The target is a DUF559 domain-containing protein from Alphaproteobacteria: MRSGQTMAEAALWNLLRGRRLDGLKFRRQTPIGNYIADFVCLWPRLVIEADGGSHQNPEYDARRDAWFEAQGFKVLRFDNETCIHNPAFVRETIRKALR

The starting binder is a nanobody, numbered sequentially along its chain: QVQLQESGGGLVQAGGSLRLSCAASGSISSIDVMGWYRQAPGKQRELLASISNDGDTKYADSVKDRFTISRDNAKNTVYLQINSLKPEDTAVYYCNSLNLDDSGTLNIYWGQGTQVTVSS

Modelled complex:
């Protein structure tokens, strides 16, 4: 059976692949520094993460986000339910972040 | 591995201009995006301009009218022309590159920075 995290990542990829969102080119599971980005766009610099509800380590998430921001990336994080069931919210949130 | 070397900074009077250069060396064939950032004391690093491998450019709104990024592929060098300088443009200016290597890893390289100081 697929996990909720795997389903969320698949739902995000369906929104992002093939330049479907405003012509942006995303790459999946990209190693960057000491981290692996779920989805990354190089131009503009944007990282998108499906967060499987593992807010159990908020200090790690804060360090990770700060590191990406220091490299010039905006970081967006969506929980699994939102990824799977509310793609319109995901699209609009990304568009607002890039304005 | 990519090495970035900035030059062209210095002291300039308000209203003046500088051309910053960023020479890239090493494994430069896979550089995807190059950009210019600045950091003033006590402030966060700020993206100013970027240029993609295809030559497309993007600018921060704060500098859009005054800064121009360009590329000389024969010299593996990216330039930032900075015009109509104001004292608030005083900062260390950094060159940066994003390089997607053959393994699919995104490598991020920074230059050492070049100081721009704008006097009133």
């Amino acid at each position: 059976m697929r996990s909720g995290q795997t389903m969320a990542e698949a739902a995000l990829w369906n929104l992002l692949r093939g330049r479907r969102l405003d012509g942006l080119k995303f790459r999946r599971q990209t190693p960057i520094g000491n981290y692996i980005a779920d989805f990354v766009c190089l131009w503009p610099r944007l990282v998108i993460e499906a967060d499987g509800g593992s807010h159990q380590n908020p200090e790690y998430d804060a360090r990770r986000d700060a590191w990406f921001e220091a490299q010039g990336f905006k970081v967006l994080r969506f929980d699994n339910e939102t990824c799977i069931h509310n793609p319109a919210f995901v699209r609009e949130t990304i568009r607002k972040a890039l304005r | 591995q990519v090495q970035l070397q900035e030059s062209g900074g210095g002291l300039v009077q308000a209203g003046g201009s500088l051309r910053l250069s960023c020479a890239a060396s090493g494994s430069i064939s896979s550089i995807d995006v190059m950009g210019w950032y600045r950091q003033a004391p006590g402030k966060q690093r700020e993206l100013l301009a970027s240029i993609s491998n295809d030559g497309d450019t993007k600018y921060a709104d704060s500098v859009k009218d005054r800064f121009t990024i360009s590329r000389d592929n024969a010299k593996n060098t990216v330039y930032l022309q900075i015009n109509s300088l104001k004292p608030e443009d005083t900062a260390v200016y950094y060159c940066n590159s994003l390089n997607l290597d053959d393994s699919g890893t995104l490598n991020i390289y920074w230059g050492q920075g070049t100081q721009v100081t704008v006097s009133s």

None of these binders has been made or assayed, and every structure and effect on binding is a prediction.

The first step makes two replacements in the binder, Ser50 to Met in CDR2 and Leu100 to Gln in CDR3. Predicted binding is essentially unchanged, and the starting sequence remains the working design. Methionine lies against the target's Trp43, as serine does, but glutamine only grazes the target's Arg27, on which leucine rests. The binder also shifts, gaining contacts that include a backbone hydrogen bond from its Leu106 to the target's Gly33, while its Asp32 and Val33 leave the target's Leu42. The gains and losses may roughly cancel.

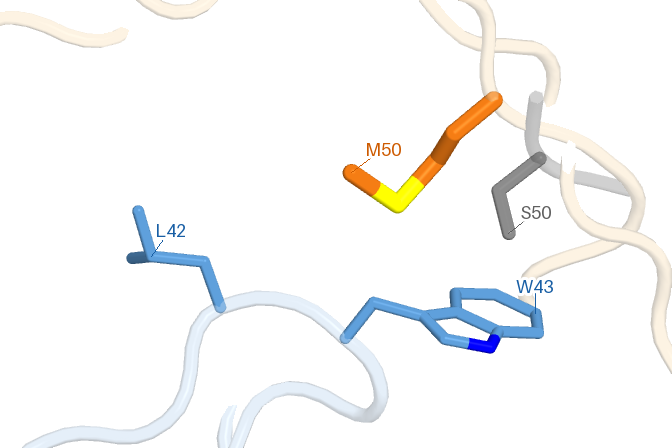
Ser50 to Met beside the target's Leu42 and Trp43, with the old side chain in gray, the new one in orange and target residues in blue. Throughout, dashed lines are the polar contacts of just the one model drawn; the discussion ignores those that don't recur across predictions.

The next step combines Lys58 to Leu in CDR2 with Leu106 to Ala in CDR3. This variant is predicted to bind more tightly and becomes the working design. Like the lysine, Leu58 touches the target's Trp43 and Pro44, but it brings no charge to these largely nonpolar rings. Ala106 keeps the backbone hydrogen bond to the target's Pro31 and still reaches Ile32 and Leu42. Its smaller size may let CDR3 settle differently, since the binder's Ile108 now meets the target's Phe73, although CDR1 loses touch with Leu42. Either replacement, or both, could account for the gain.

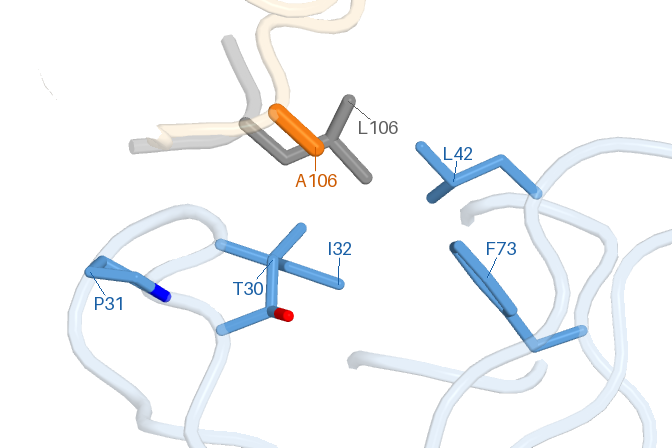
Leu106 to Ala among the target's Thr30, Pro31, Ile32, Leu42 and Phe73.

With Gly104 to Met, in CDR3, predicted affinity falls, and the glycine is kept. Glycine lies just within reach of the target's Thr30 and Pro31, and methionine adds only a glancing approach to Arg27. The contacts do not explain the loss. One possibility is that the loop relies on backbone angles that glycine adopts more easily than other residues.

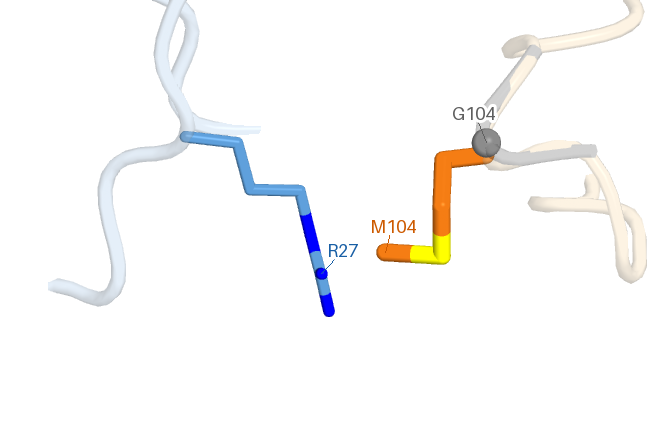
Gly104 to Met near the target's Arg27.

Ser50 to Gly is then paired with Gly104 to Ile. Predicted binding is greatly reduced, and neither replacement is retained. In the working design, Ser50 forms a hydrogen bond with the target's Trp43, whereas glycine has no hydroxyl and hardly reaches the ring. The binder's Ser52 and Asp56 also come away from Trp43, although its Leu47 makes contact. Ile104 does settle against the target's Pro31, but Ala106 loses the target's Leu42. A looser hold on the tryptophan and a less accommodating CDR3 may both contribute.

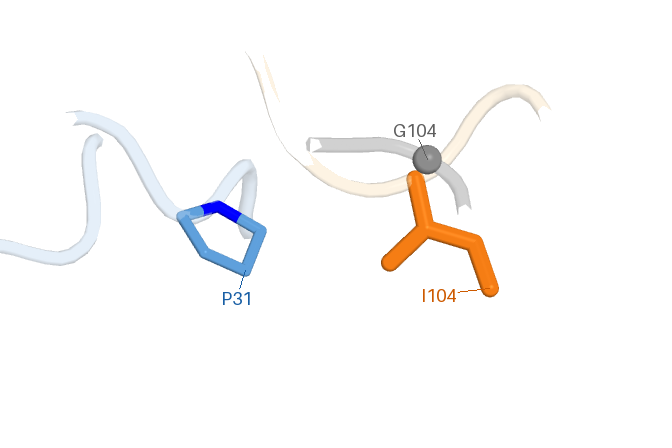
Gly104 to Ile beside the target's Pro31.

Two CDR3 replacements, Leu98 to Ile and Gly104 to Asp, give a variant that is predicted to bind more weakly and is set aside. Isoleucine touches the same target residues as leucine, Leu42 and Arg45, and aspartate stays at the fringe of Thr30 and Pro31. The target's Leu42 trades a contact with the binder's Ala106 for one with Val33. These modest changes identify no clear cause, though the result is consistent with a preference for glycine at position 104.

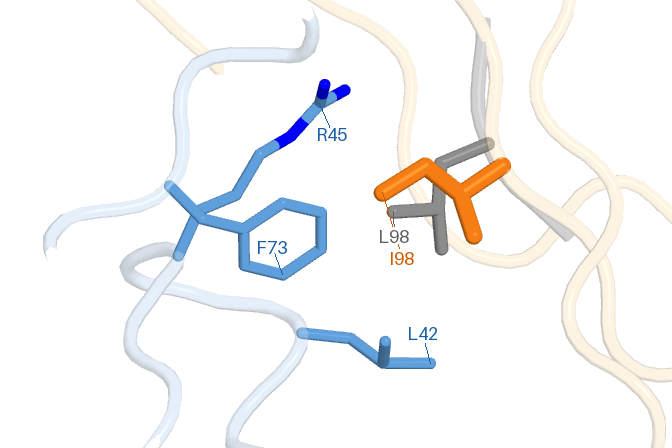
Leu98 to Ile with the target's Leu42, Arg45 and Phe73.

The following step changes Leu58 to His in CDR2. Predicted affinity falls sharply, so leucine stays. Leucine spans the target's Trp43 and Pro44, but histidine touches only the tryptophan. The binder's Ser52 also parts from Trp43, and its Ala106 from the target's Leu42. A flat, polar imidazole seems a poor substitute for a branched aliphatic group that can fit against both rings at once.

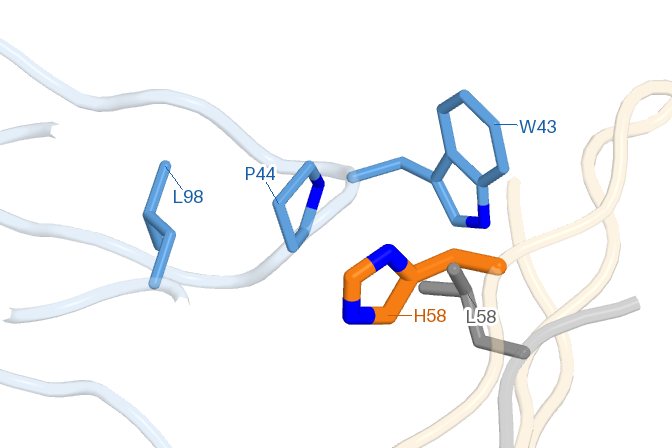
Leu58 to His beside the target's Trp43 and Pro44.

Val33 to Trp in CDR1 comes together with Ser50 to Met in CDR2, and the variant is predicted to bind much more weakly. Each larger side chain extends beyond the target's Trp43, Trp33 to the target's Leu42 and Met50 to its Arg45. However, the serine's hydrogen bond to Trp43 disappears, as do the contacts that the binder's Ser52 and Asp56 make with that residue. The added bulk probably crowds out the small residues gathered around the indole ring. Both replacements are dropped.

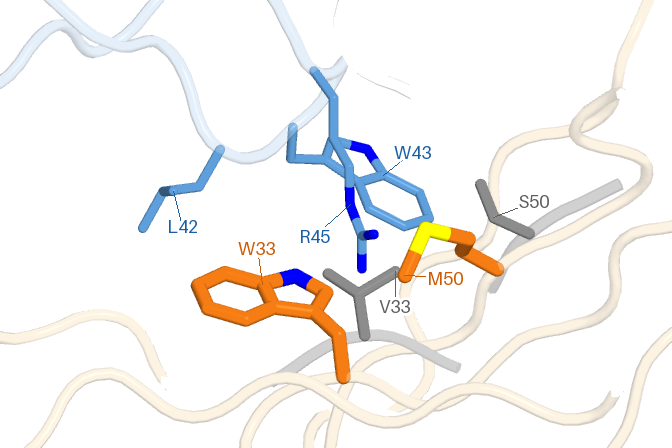
Val33 to Trp and Ser50 to Met with the target's Leu42, Trp43 and Arg45.

When Leu58 to Phe is combined with Ala106 to Leu, predicted binding is strongly reduced, and the working design stands. Phe58 keeps the target's Pro44 but loses Trp43. Leu106 keeps the target's Ile32 but loses Leu42 and the backbone hydrogen bond to Pro31. The binder shifts, and a new salt bridge from its Asp56 to the target's Arg19 apparently fails to compensate. Leu106 does form the backbone bond in the starting design, so leucine alone need not break it, and the disruption may depend on the pairing.

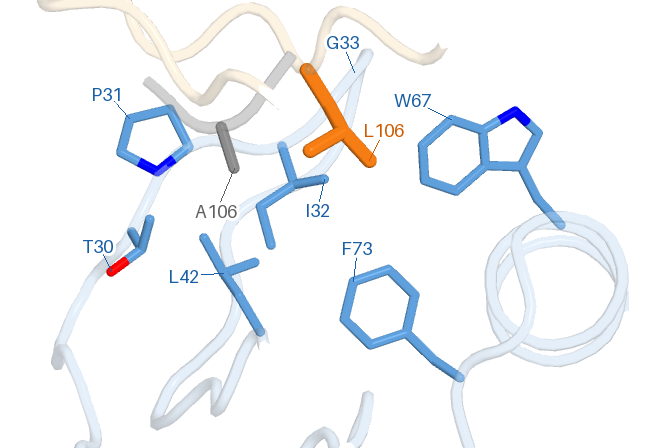
Ala106 to Leu among target residues including Pro31, Ile32, Leu42 and Phe73.

Leu58 to Trp is tried alone. Predicted affinity drops steeply, and the replacement is discarded. No reliable bound arrangement emerges, so there are no new contacts to interpret. The indole may simply be too large for the place that leucine occupies against the target's Trp43 and Pro44. Taken with histidine and phenylalanine, it suggests that this position suits an aliphatic chain better than an aromatic ring.

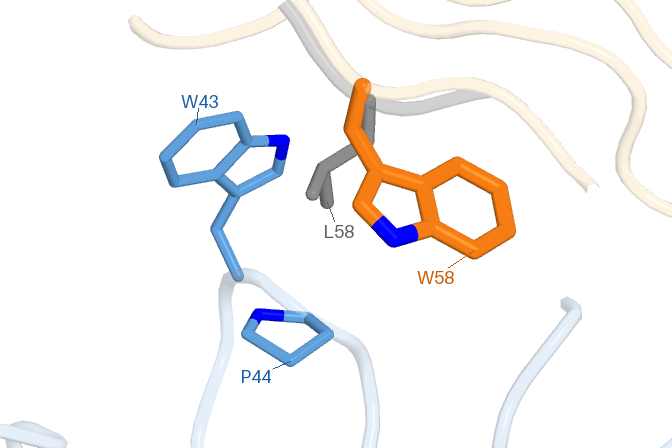
Leu58 to Trp, laid onto the working design's pose, beside the target's Trp43 and Pro44.

Adjacent CDR3 residues change in the next step, Thr105 to Pro and Ala106 to Leu. The variant is predicted to bind far more weakly and is not carried forward. In the working design, Thr105 rests on the target's Pro31 while the backbone of Ala106 forms a hydrogen bond with it. The variant cannot be placed on the target with confidence. Proline restricts the backbone and could distort this pairing, but its effect cannot be separated from that of the larger leucine.

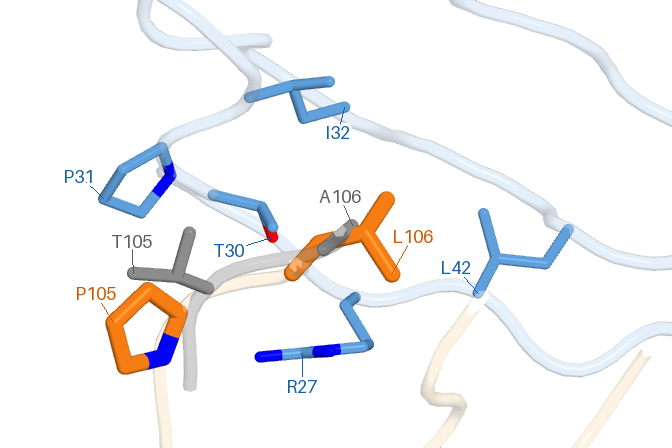
Thr105 to Pro and Ala106 to Leu with the target's Arg27, Thr30, Pro31, Ile32 and Leu42.

After Leu100 to Tyr in CDR3, predicted binding is greatly reduced, and leucine is retained. Both side chains lie against the target's Arg27 and Leu42, so the differences appear elsewhere. The binder's Ala106 and Ile108 lose the target's Leu42 and Phe73, respectively, while its Val33 and Leu98 take up those partners and its Tyr37 settles against the target's Arg45. The longer, rigid tyrosine may displace the rest of CDR3, with the new contacts a poor exchange for the old.

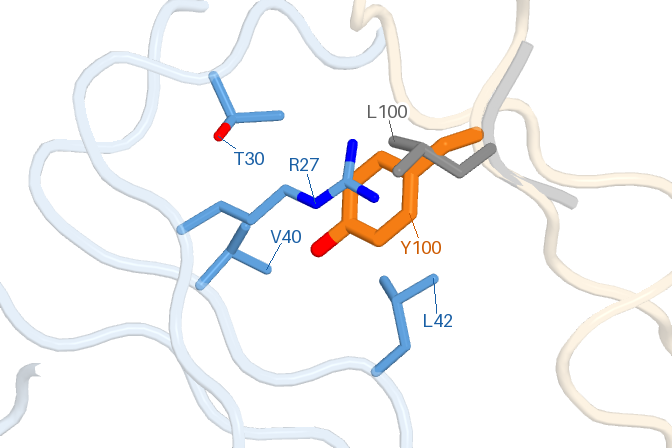
Leu100 to Tyr among the target's Arg27, Thr30, Val40 and Leu42.

With Ser52 to Asn, in CDR2, predicted affinity rises, and the replacement joins Leu58 and Ala106 in the working design. Serine and asparagine both lie against the target's Trp43, and no contact is gained or lost elsewhere. The improvement belongs to this replacement alone, but the contacts do not reveal its cause. The slightly longer amide side chain may fit the indole more closely while remaining polar enough for a partly exposed site.

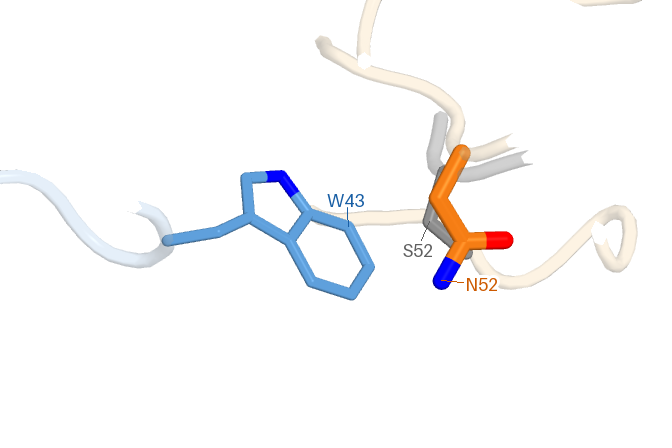
Ser52 to Asn beside the target's Trp43.

Asp56 to Arg in CDR2 is then combined with Thr105 to Leu in CDR3. Predicted binding is reduced, and neither is adopted. Each position keeps its partner on the target, Trp43 for residue 56 and Pro31 for residue 105, so the contacts leave the loss unexplained. It could stem from the reversed charge, the larger nonpolar side chain, or both.

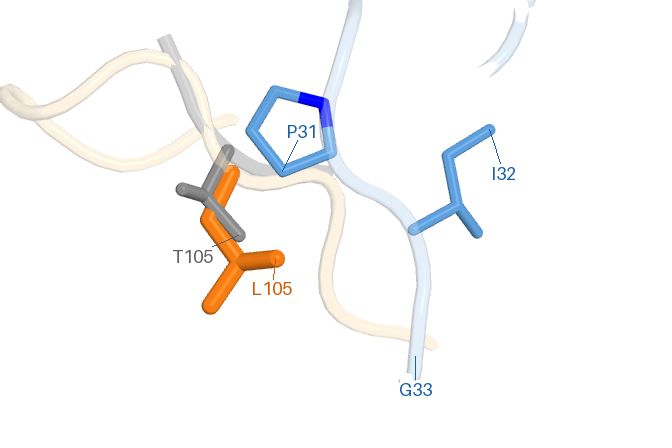
Thr105 to Leu near the target's Pro31, Ile32 and Gly33.

Changing Leu98 to Arg in CDR3 makes predicted affinity fall sharply, and the working design keeps its leucine. That leucine sits against the target's Leu42 and Arg45, whereas the variant has no dependable predicted placement. Arginine would bring a long, positively charged side chain next to a nonpolar residue and another positive charge, a plausible reason for the loss.

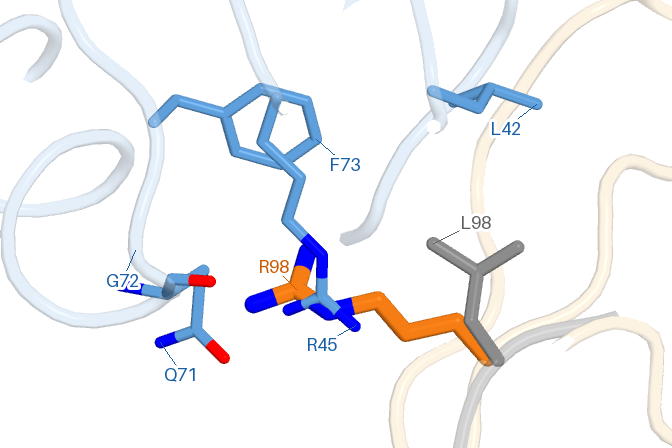
Leu98 to Arg, laid onto the working design's pose, with the target's Leu42, Arg45, Gln71, Gly72 and Phe73.

Another step changes Asn52 to Pro in CDR2. The variant is predicted to bind more weakly, so asparagine stays. Proline still touches the target's Trp43, and the binder's Leu98 now reaches it too. However, the binder's Ser50 loses its hydrogen bond to the tryptophan, and Asp56 and Leu58 lose contact with it. Proline's constrained backbone probably reshapes CDR2, preserving its own contact at the expense of its neighbors'.

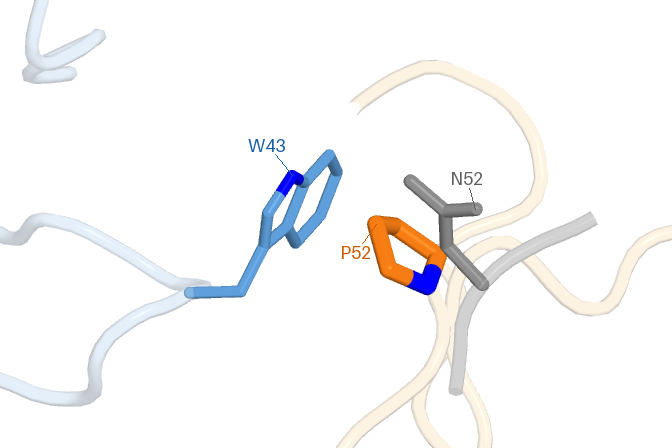
Asn52 to Pro beside the target's Trp43.

Asn52 to Leu is paired with Ile108 to Thr in CDR3. Predicted binding is severely reduced, and both replacements are rejected. The modelled complex is too uncertain for its contacts to be read. Leucine removes the polar amide beside the target's Trp43, and threonine puts a shorter, more polar group where isoleucine meets the target's Phe73. Either could be costly, and this step does not distinguish them.

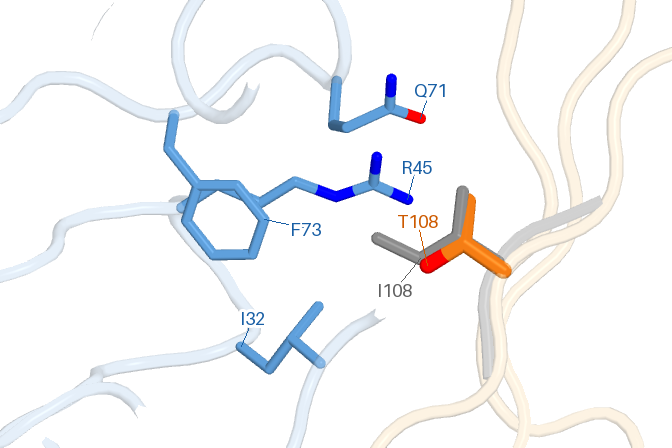
Ile108 to Thr, laid onto the working design's pose, with the target's Ile32, Arg45, Gln71 and Phe73.

Thr105 to Ser, in CDR3, leaves predicted binding about the same, and the working design keeps threonine. Lacking threonine's methyl group, serine only brushes the target's Pro31. That side-chain contact therefore seems to contribute little, and the neighboring backbone hydrogen bond may matter more.

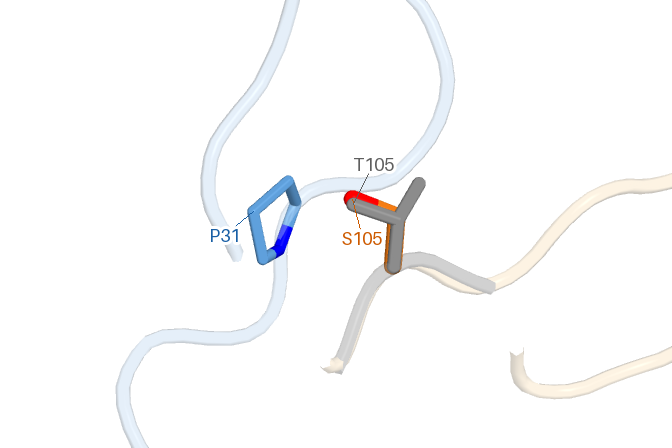
Thr105 to Ser beside the target's Pro31.

The best design overall carries Ser52 to Asn, Lys58 to Leu and Leu106 to Ala. It is predicted to bind much more tightly than the starting nanobody, and its interface is modelled with confidence.

Its sequence is: QVQLQESGGGLVQAGGSLRLSCAASGSISSIDVMGWYRQAPGKQRELLASINNDGDTLYADSVKDRFTISRDNAKNTVYLQINSLKPEDTAVYYCNSLNLDDSGTANIYWGQGTQVTVSS

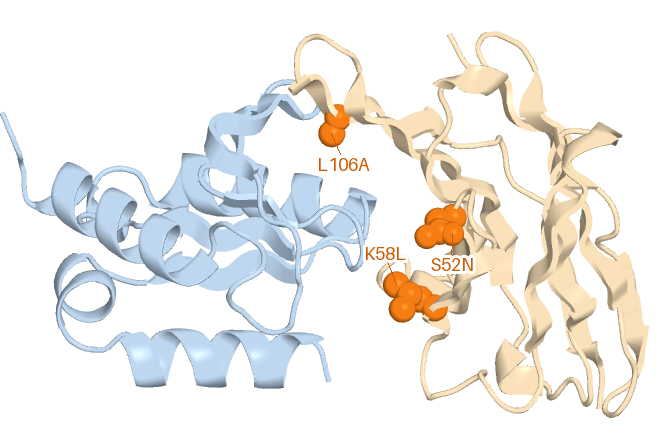
The whole final complex, with the target in pale blue, the binder in pale orange and the side chains that differ from the start as orange spheres.

The predictions favor a binder that surrounds the target's Trp43 with side chains of modest size. Val33, Ser50, Asn52, Asp56 and Leu58 of the binder share this task. The preferred arrangement has a small hydrogen-bonding residue at position 50, an amide at 52 and an aliphatic chain at 58 that also covers the target's Pro44.

In CDR3, the predictions favor aliphatic residues: Leu98 against the target's Leu42 and Arg45, Leu100 against its Arg27 and Leu42, and Ile108 against its Phe73. The binder's small Ala106 fits against the target's Ile32 and Leu42 while its backbone bonds to Pro31. Glycine is preferred at binder position 104, and either threonine or serine serves at 105. Hydrogen bonds from the binder's Tyr37 and Asn96 to the target's Arg45, and from its Trp110 to the target's Gln71, complete the modelled interface, although no step tests them.

Single replacements argue against histidine or tryptophan at binder position 58, arginine at 98, tyrosine at 100 and, less strongly, proline at 52 and methionine at 104. Paired replacements add more tentative warnings against enlarging 33 and 50 together, removing the side chain at 50, placing proline at 105 or making 108 polar. Against this target, predicted affinity seems to depend on keeping the contacts of CDR2 and CDR3 intact together, and a bulkier side chain that gains a contact often costs its neighbors theirs.